# Side-chain replacements in a minibinder against a DUF1579 domain-containing protein

The target is a DUF1579 domain-containing protein from *Streptomyces phaeofaciens*.

Target sequence: MSSPHDFDFLHGDVWHIANRRRTDFLDPDGTWEAFPATARCLPLFDGAANLDEIDMPHLGAKGLTLRLFDPALRTWSLHWSSSTTGTLFPPVVGRFEDGHGTFHGEDTHDGKDVRVRFVWSGISPAAAHWEQAFSVDGGQTWVTNWTMALSRPASGTRTG

Starting binder sequence: SRRRRYRFYSRLRRELRPGLSDADTRAILRRLFRRYGRSERLYRRYLAIVRAAGGDADKARRALLFEMGFRSRD

Every structure and binding outcome described here is a computer prediction, not a measurement.

## 1. Leucine in place of Tyr6

The first round puts leucine in place of the binder's Tyr6, which lies in helix 1 against the target's Lys112. Predicted binding is weaker, so the starting design remains the parent, the best design so far. The variant cannot be placed reliably on the target; leucine may offer the lysine less surface than a flat ring does.

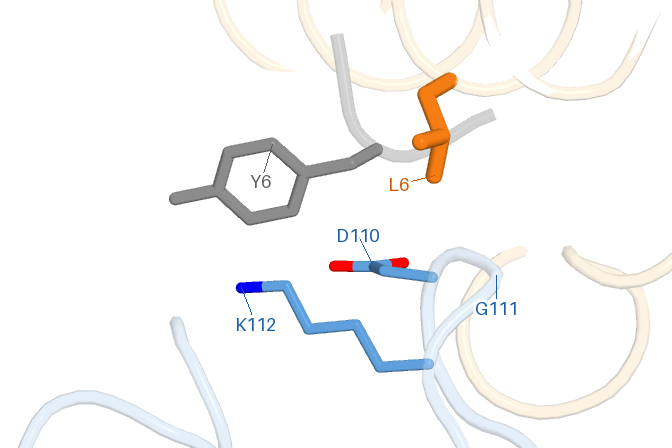
Leucine (orange) in place of Tyr6 (gray), with target residues Asp110, Gly111 and Lys112 (blue). The close-ups each come from a single predicted structure, whose polar contacts are dashed; the text goes by what most predictions agree on, which may be fewer bonds.

## 2. Phenylalanine in place of Met68

Met68, in the binder loop after helix 4, only grazes the target's His109 and Asp110. Phenylalanine here is expected to reduce affinity and is not kept. The binding position becomes uncertain, perhaps because a rigid ring suits the loop less well than flexible methionine.

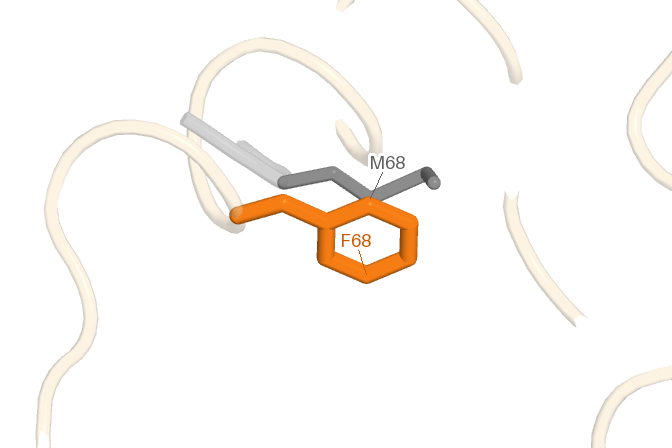
Phenylalanine in place of Met68, with no target residue near enough to show.

## 3. Tryptophan in place of Met68

Tryptophan now replaces the same lightly engaged methionine. Predicted binding is again weaker, and the parent stands. Neither aromatic variant yields a dependable complex, which suggests that ring bulk is poorly accommodated here.

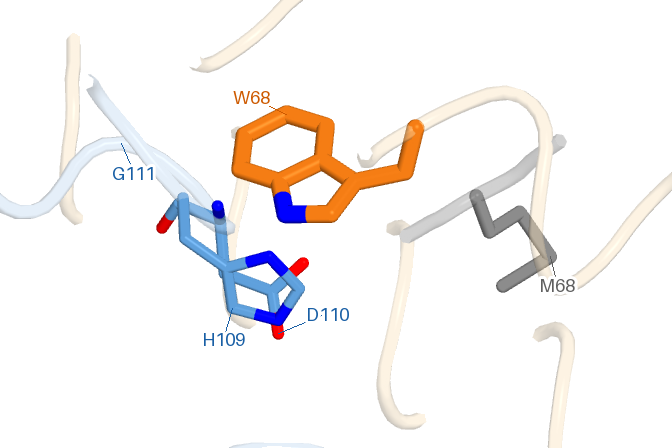
Tryptophan in place of Met68, overlaid on the parent's pose, with target His109, Asp110 and Gly111.

## 4. Glutamine in place of Arg13

From helix 1, Arg13 hydrogen-bonds to the target's His109 and Thr23 backbone, rests against Asp24 and forms a salt bridge with Asp110. Its replacement by glutamine is expected to reduce affinity and is discarded. No reliable arrangement emerges, plausibly because the shorter, neutral side chain cannot bridge these acidic target loops.

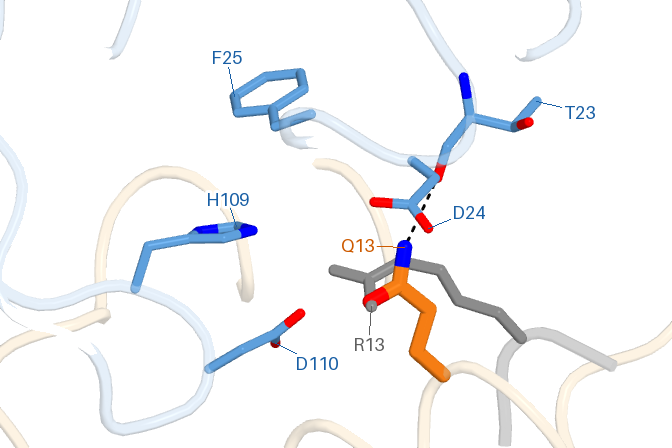
Glutamine in place of Arg13, with target Thr23, Asp24, His109 and Asp110.

## 5. Phenylalanine in place of Leu65

Leu65 in helix 4 brushes the target's Arg21 and Glu33. With phenylalanine, predicted binding is essentially unchanged, and leucine stays. The new residue contacts Thr23 and hydrogen-bonds to Arg21 through its own backbone, but these additions bring no evident benefit.

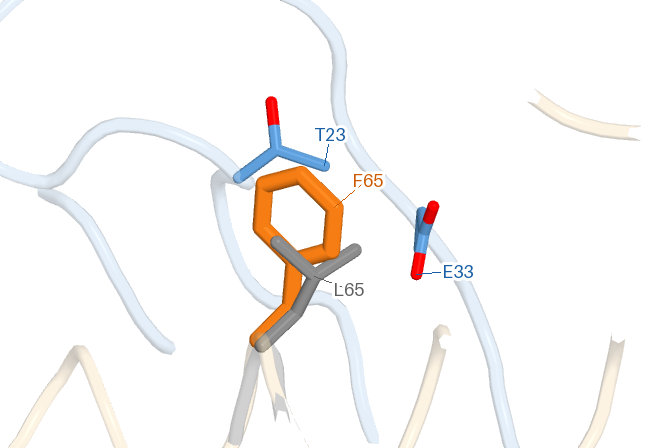
Phenylalanine in place of Leu65, with target Thr23 and Glu33.

## 6. Tyrosine in place of Ile49

This round puts tyrosine in place of Ile49, a helix 3 residue lying against the target's Thr84. The parent is retained because predicted binding is weaker. The variant's placement is doubtful; a compact, nonpolar side chain probably fits the threonine's methyl group better.

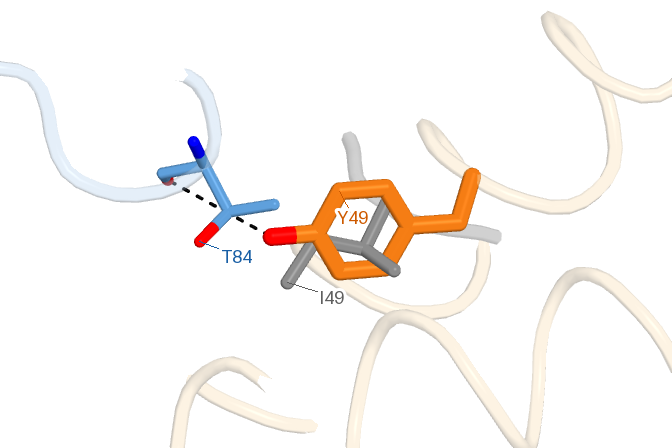
Tyrosine in place of Ile49, with target Thr84.

## 7. Isoleucine in place of Phe70

Phe70, in the binder's C-terminal loop, nestles against the target's Trp80, Ser82 and Phe89. Isoleucine leaves expected affinity about the same and is not adopted. It loses Ser82 but still meets both aromatic residues, so an aliphatic group appears sufficient in this parent.

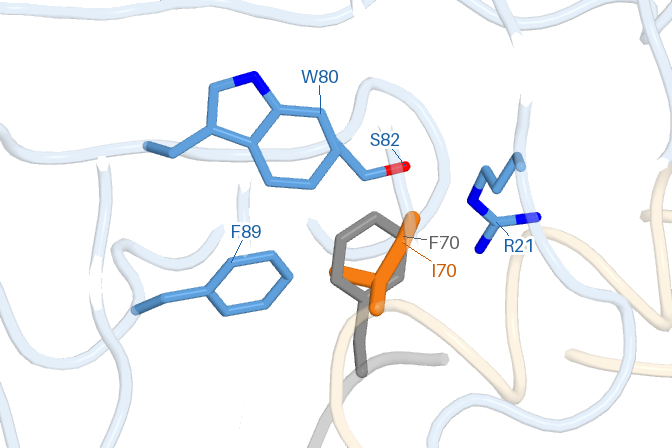
Isoleucine in place of Phe70, with target Trp80, Ser82 and Phe89.

## 8. Isoleucine in place of Arg61

Arg61 in helix 4 forms a salt bridge with the target's Glu33. Isoleucine in its place is expected to reduce affinity, so arginine stays. The complex is poorly defined. Loss of the ion pair may contribute, as may the lower helix preference of a β-branched residue.

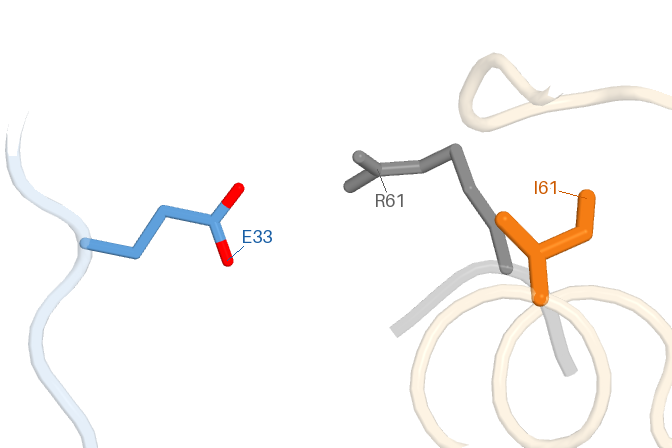
Isoleucine in place of Arg61, with target Glu33.

## 9. Tyrosine in place of Phe66

Phe66 in helix 4 sits among the target's Arg21, Met56, Leu59 and Trp146, with its backbone hydrogen-bonded to Arg21. With tyrosine, predicted binding is stronger, and this variant becomes the parent.

Tyr66 keeps those interactions, reaches Ala61 and hydrogen-bonds to Ser82, while the binder's Arg5 gains contact with the target's Asp110. The likely advantage is a hydroxyl that finds a polar partner while the ring preserves its hydrophobic packing.

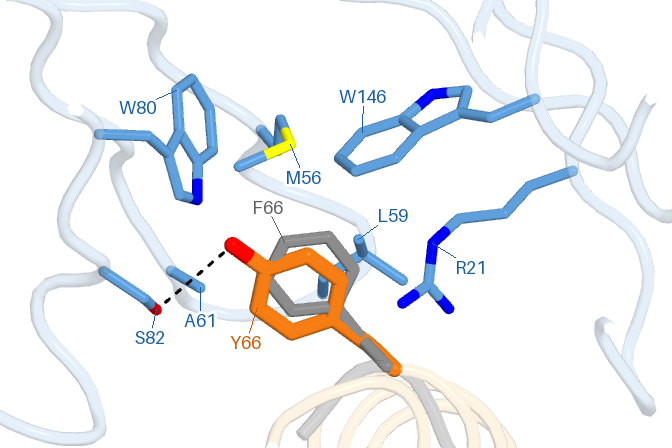
Tyrosine in place of Phe66, with target Arg21, Met56, Leu59, Ser82 and Trp146.

## 10. Leucine in place of Phe70

Leucine replaces Phe70, still lodged against the target's Trp80, Ser82 and Phe89. Predicted binding hardly moves, and the parent keeps phenylalanine. Leucine preserves these contacts, apparently covering the patch adequately in this setting. Elsewhere, binder Arg2 meets target Gly111, Tyr66 meets Trp80, and Arg71 hydrogen-bonds to the Pro90 backbone, without net benefit.

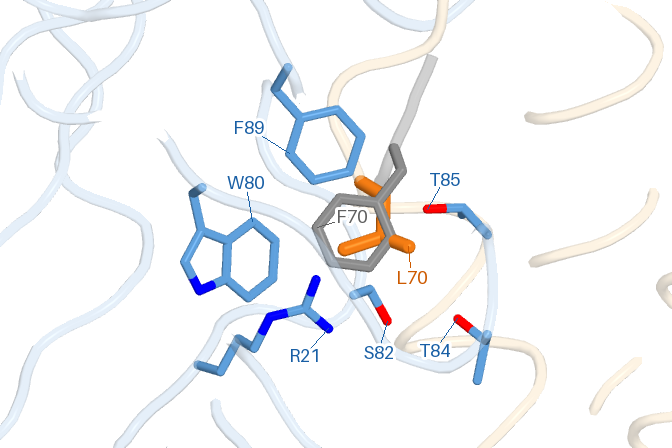
Leucine in place of Phe70, with target Trp80, Ser82 and Phe89.

## 11. Proline in place of Arg71

The binder's loop residue Arg71 touches the target's Pro90 and forms a salt bridge with Asp107. Proline is expected to reduce affinity greatly and is rejected. No trustworthy pose remains. Proline both removes the charge and constrains the backbone, and either could be responsible.

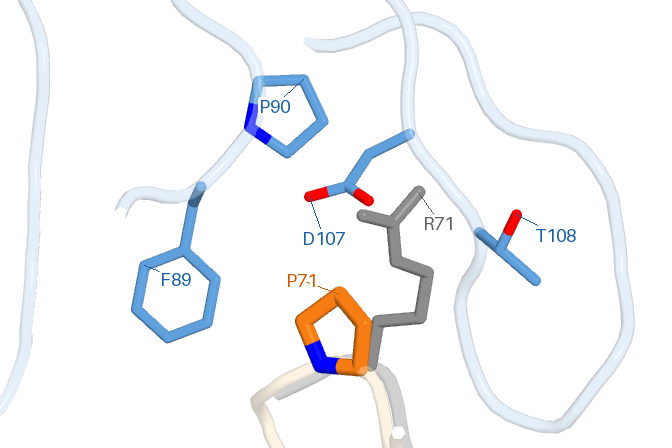
Proline in place of Arg71, with target Phe89, Pro90, Asp107 and Thr108.

## 12. Serine in place of Glu67

Glu67, at the end of helix 4, hydrogen-bonds to the target's Thr84. Serine in its place is expected to enhance affinity and joins Tyr66 in the new parent.

Ser67 keeps the bond with a shorter, uncharged side chain, which may let the binder settle differently. Binder Arg2 gains contact with target Gly111 and Ile49 with Thr84, and Tyr6 forms a backbone-to-backbone hydrogen bond with Asp110. Meanwhile Arg5 leaves Asp110, Arg13 loses its bond to His109, and Arg61 its salt bridge to Glu33, so those interactions appear dispensable.

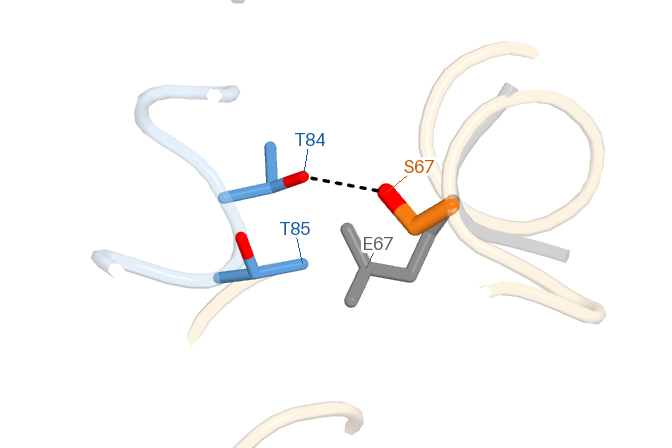
Serine in place of Glu67, with target Thr84 and Thr85.

## 13. Glutamine in place of Ile49

Glutamine is introduced at Ile49, which rests on the target's Thr84. Predicted binding is much weaker, and isoleucine stays. As with tyrosine, the binder cannot be positioned with confidence, consistent with a preference for a compact side chain without a polar tip.

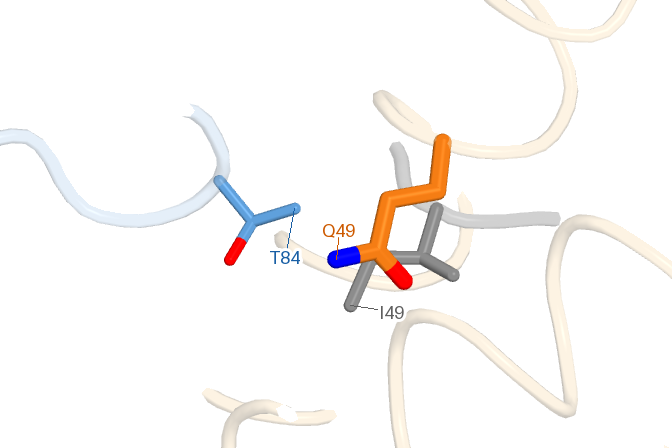
Glutamine in place of Ile49, with target Thr84.

## 14. Leucine in place of Phe70

In the current parent, Phe70 contacts the target's Trp80, Thr85 and Phe89. Leucine is tried again, and this time predicted binding is far weaker, leaving the parent unchanged.

Leu70 keeps the aromatic partners but misses Thr85, and the binder's Gly69 loses its backbone hydrogen bond with the target's Asp110. Only Ser67 distinguishes this parent from that of round 10, so the loop may now need the larger ring to hold its position. A tolerated replacement need not stay tolerated once a neighbor changes.

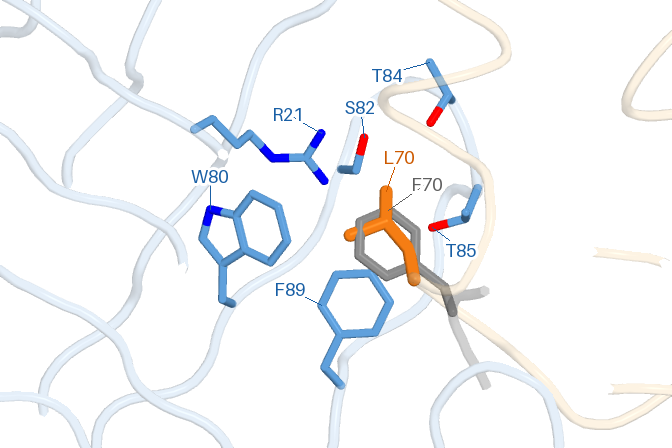
Leucine in place of Phe70, with target Trp80, Thr85 and Phe89.

## 15. Histidine in place of Arg13

Histidine replaces Arg13, which still engages the target's Thr23 backbone, Asp24 and Asp110. The replacement is expected to reduce affinity sharply and is dropped. The binding geometry is unresolved. Like glutamine, histidine is shorter and mostly neutral, suggesting that arginine's reach and charge matter.

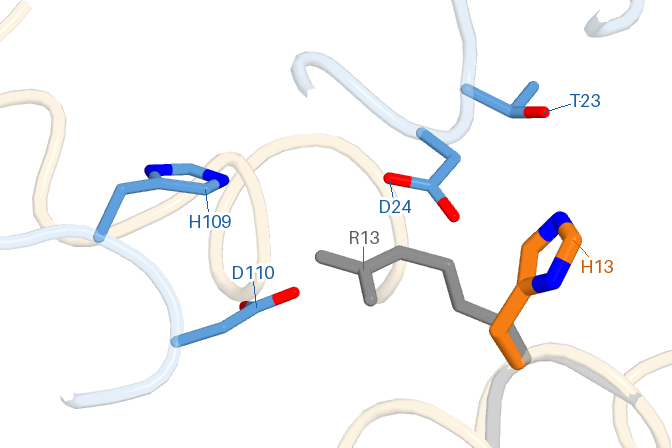
Histidine in place of Arg13, overlaid on the parent's pose, with target Thr23, Asp24, His109 and Asp110.

## 16. Arginine in place of Ala52

Ala52 in helix 3 has no consistent contact with the target. Arginine here is expected to enhance affinity and is carried into the parent. It only skims the target's Gly60, so the contacts do not explain the gain.

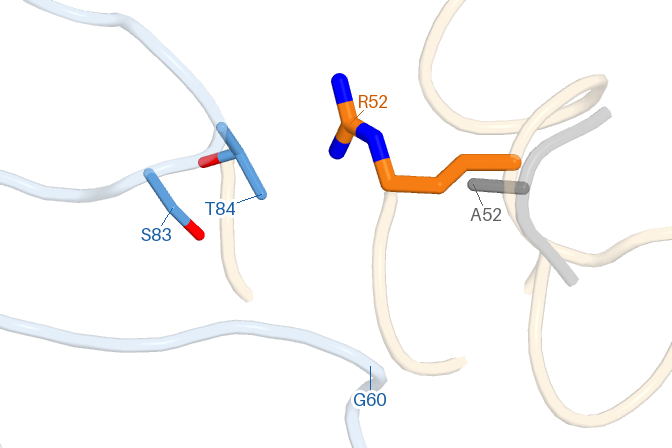
Arginine in place of Ala52, with target Gly60, Ser83 and Thr84.

## 17. Phenylalanine in place of Tyr9

Tyr9 in helix 1 lies against the target's Asp110. Removing its hydroxyl to give phenylalanine makes predicted binding weaker, and tyrosine is retained. The ring still meets Asp110, but binder Arg2 loses contact with target Gly111. The hydroxyl may suit this polar surface, although no specific hydrogen bond accounts for it.

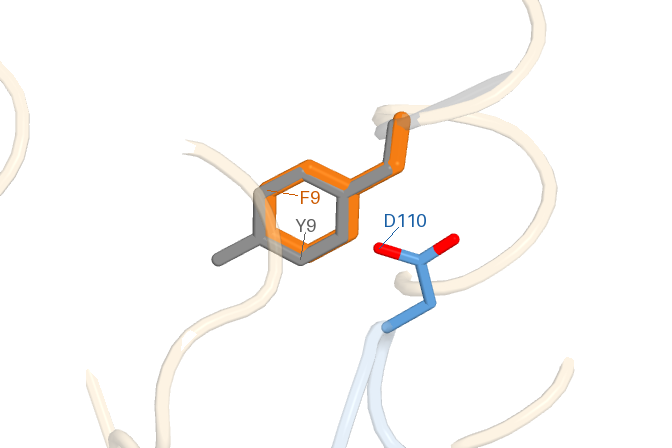
Phenylalanine in place of Tyr9, with target Asp110.

## 18. Threonine in place of Arg2

Near the start of helix 1, Arg2 touches the target's Gly111 and forms a salt bridge with Asp113. Threonine is expected to reduce affinity and is not kept. It contacts Lys112 instead, while binder Phe70 gains target Phe25 and Arg71 loses Pro90. The missing ion pair is the likeliest cause.

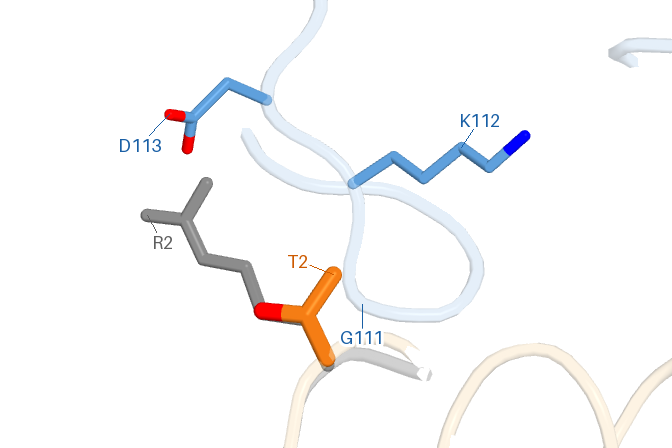
Threonine in place of Arg2, with target Gly111, Lys112 and Asp113.

## The resulting design and the target's preferences

The best design comes from round 16 and carries arginine in place of Ala52, tyrosine in place of Phe66 and serine in place of Glu67. Its interface is modelled with confidence, and predicted binding is far stronger than at the start.

Final binder sequence: SRRRRYRFYSRLRRELRPGLSDADTRAILRRLFRRYGRSERLYRRYLAIVRRAGGDADKARRALLYSMGFRSRD

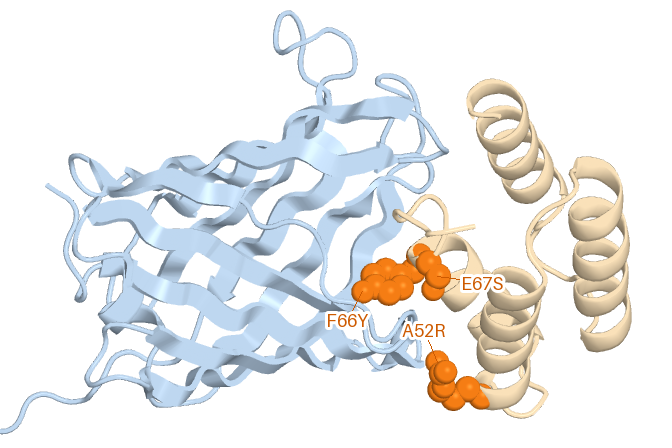
The final complex, with the target in pale blue, the binder in pale orange and the replaced side chains as orange spheres.

The predictions favor a binder that combines hydrophobic packing with well-placed positive charge. Binder Tyr66 lies against the target's Met56 and Leu59 and bonds to Ser82, while Phe70 covers Trp80, Thr85 and Phe89. The target's Thr84 is best served by compact, nonpolar Ile49 and small, hydrogen-bonding Ser67.

Along the target's acidic stretch, the predictions favor arginines at binder positions 71, 13 and 2, paired with Asp107, Asp110 and Asp113 respectively, and tyrosines at 6 and 9 against Lys112 and Asp110. Arginine is also favored at 52, for unclear reasons.

They disfavor shorter, neutral residues at 2 and 13, proline at 71, isoleucine at 61, leucine at 6, phenylalanine at 9, aromatic rings at 68, polar-tipped side chains at 49 and, once Ser67 is present, leucine at 70.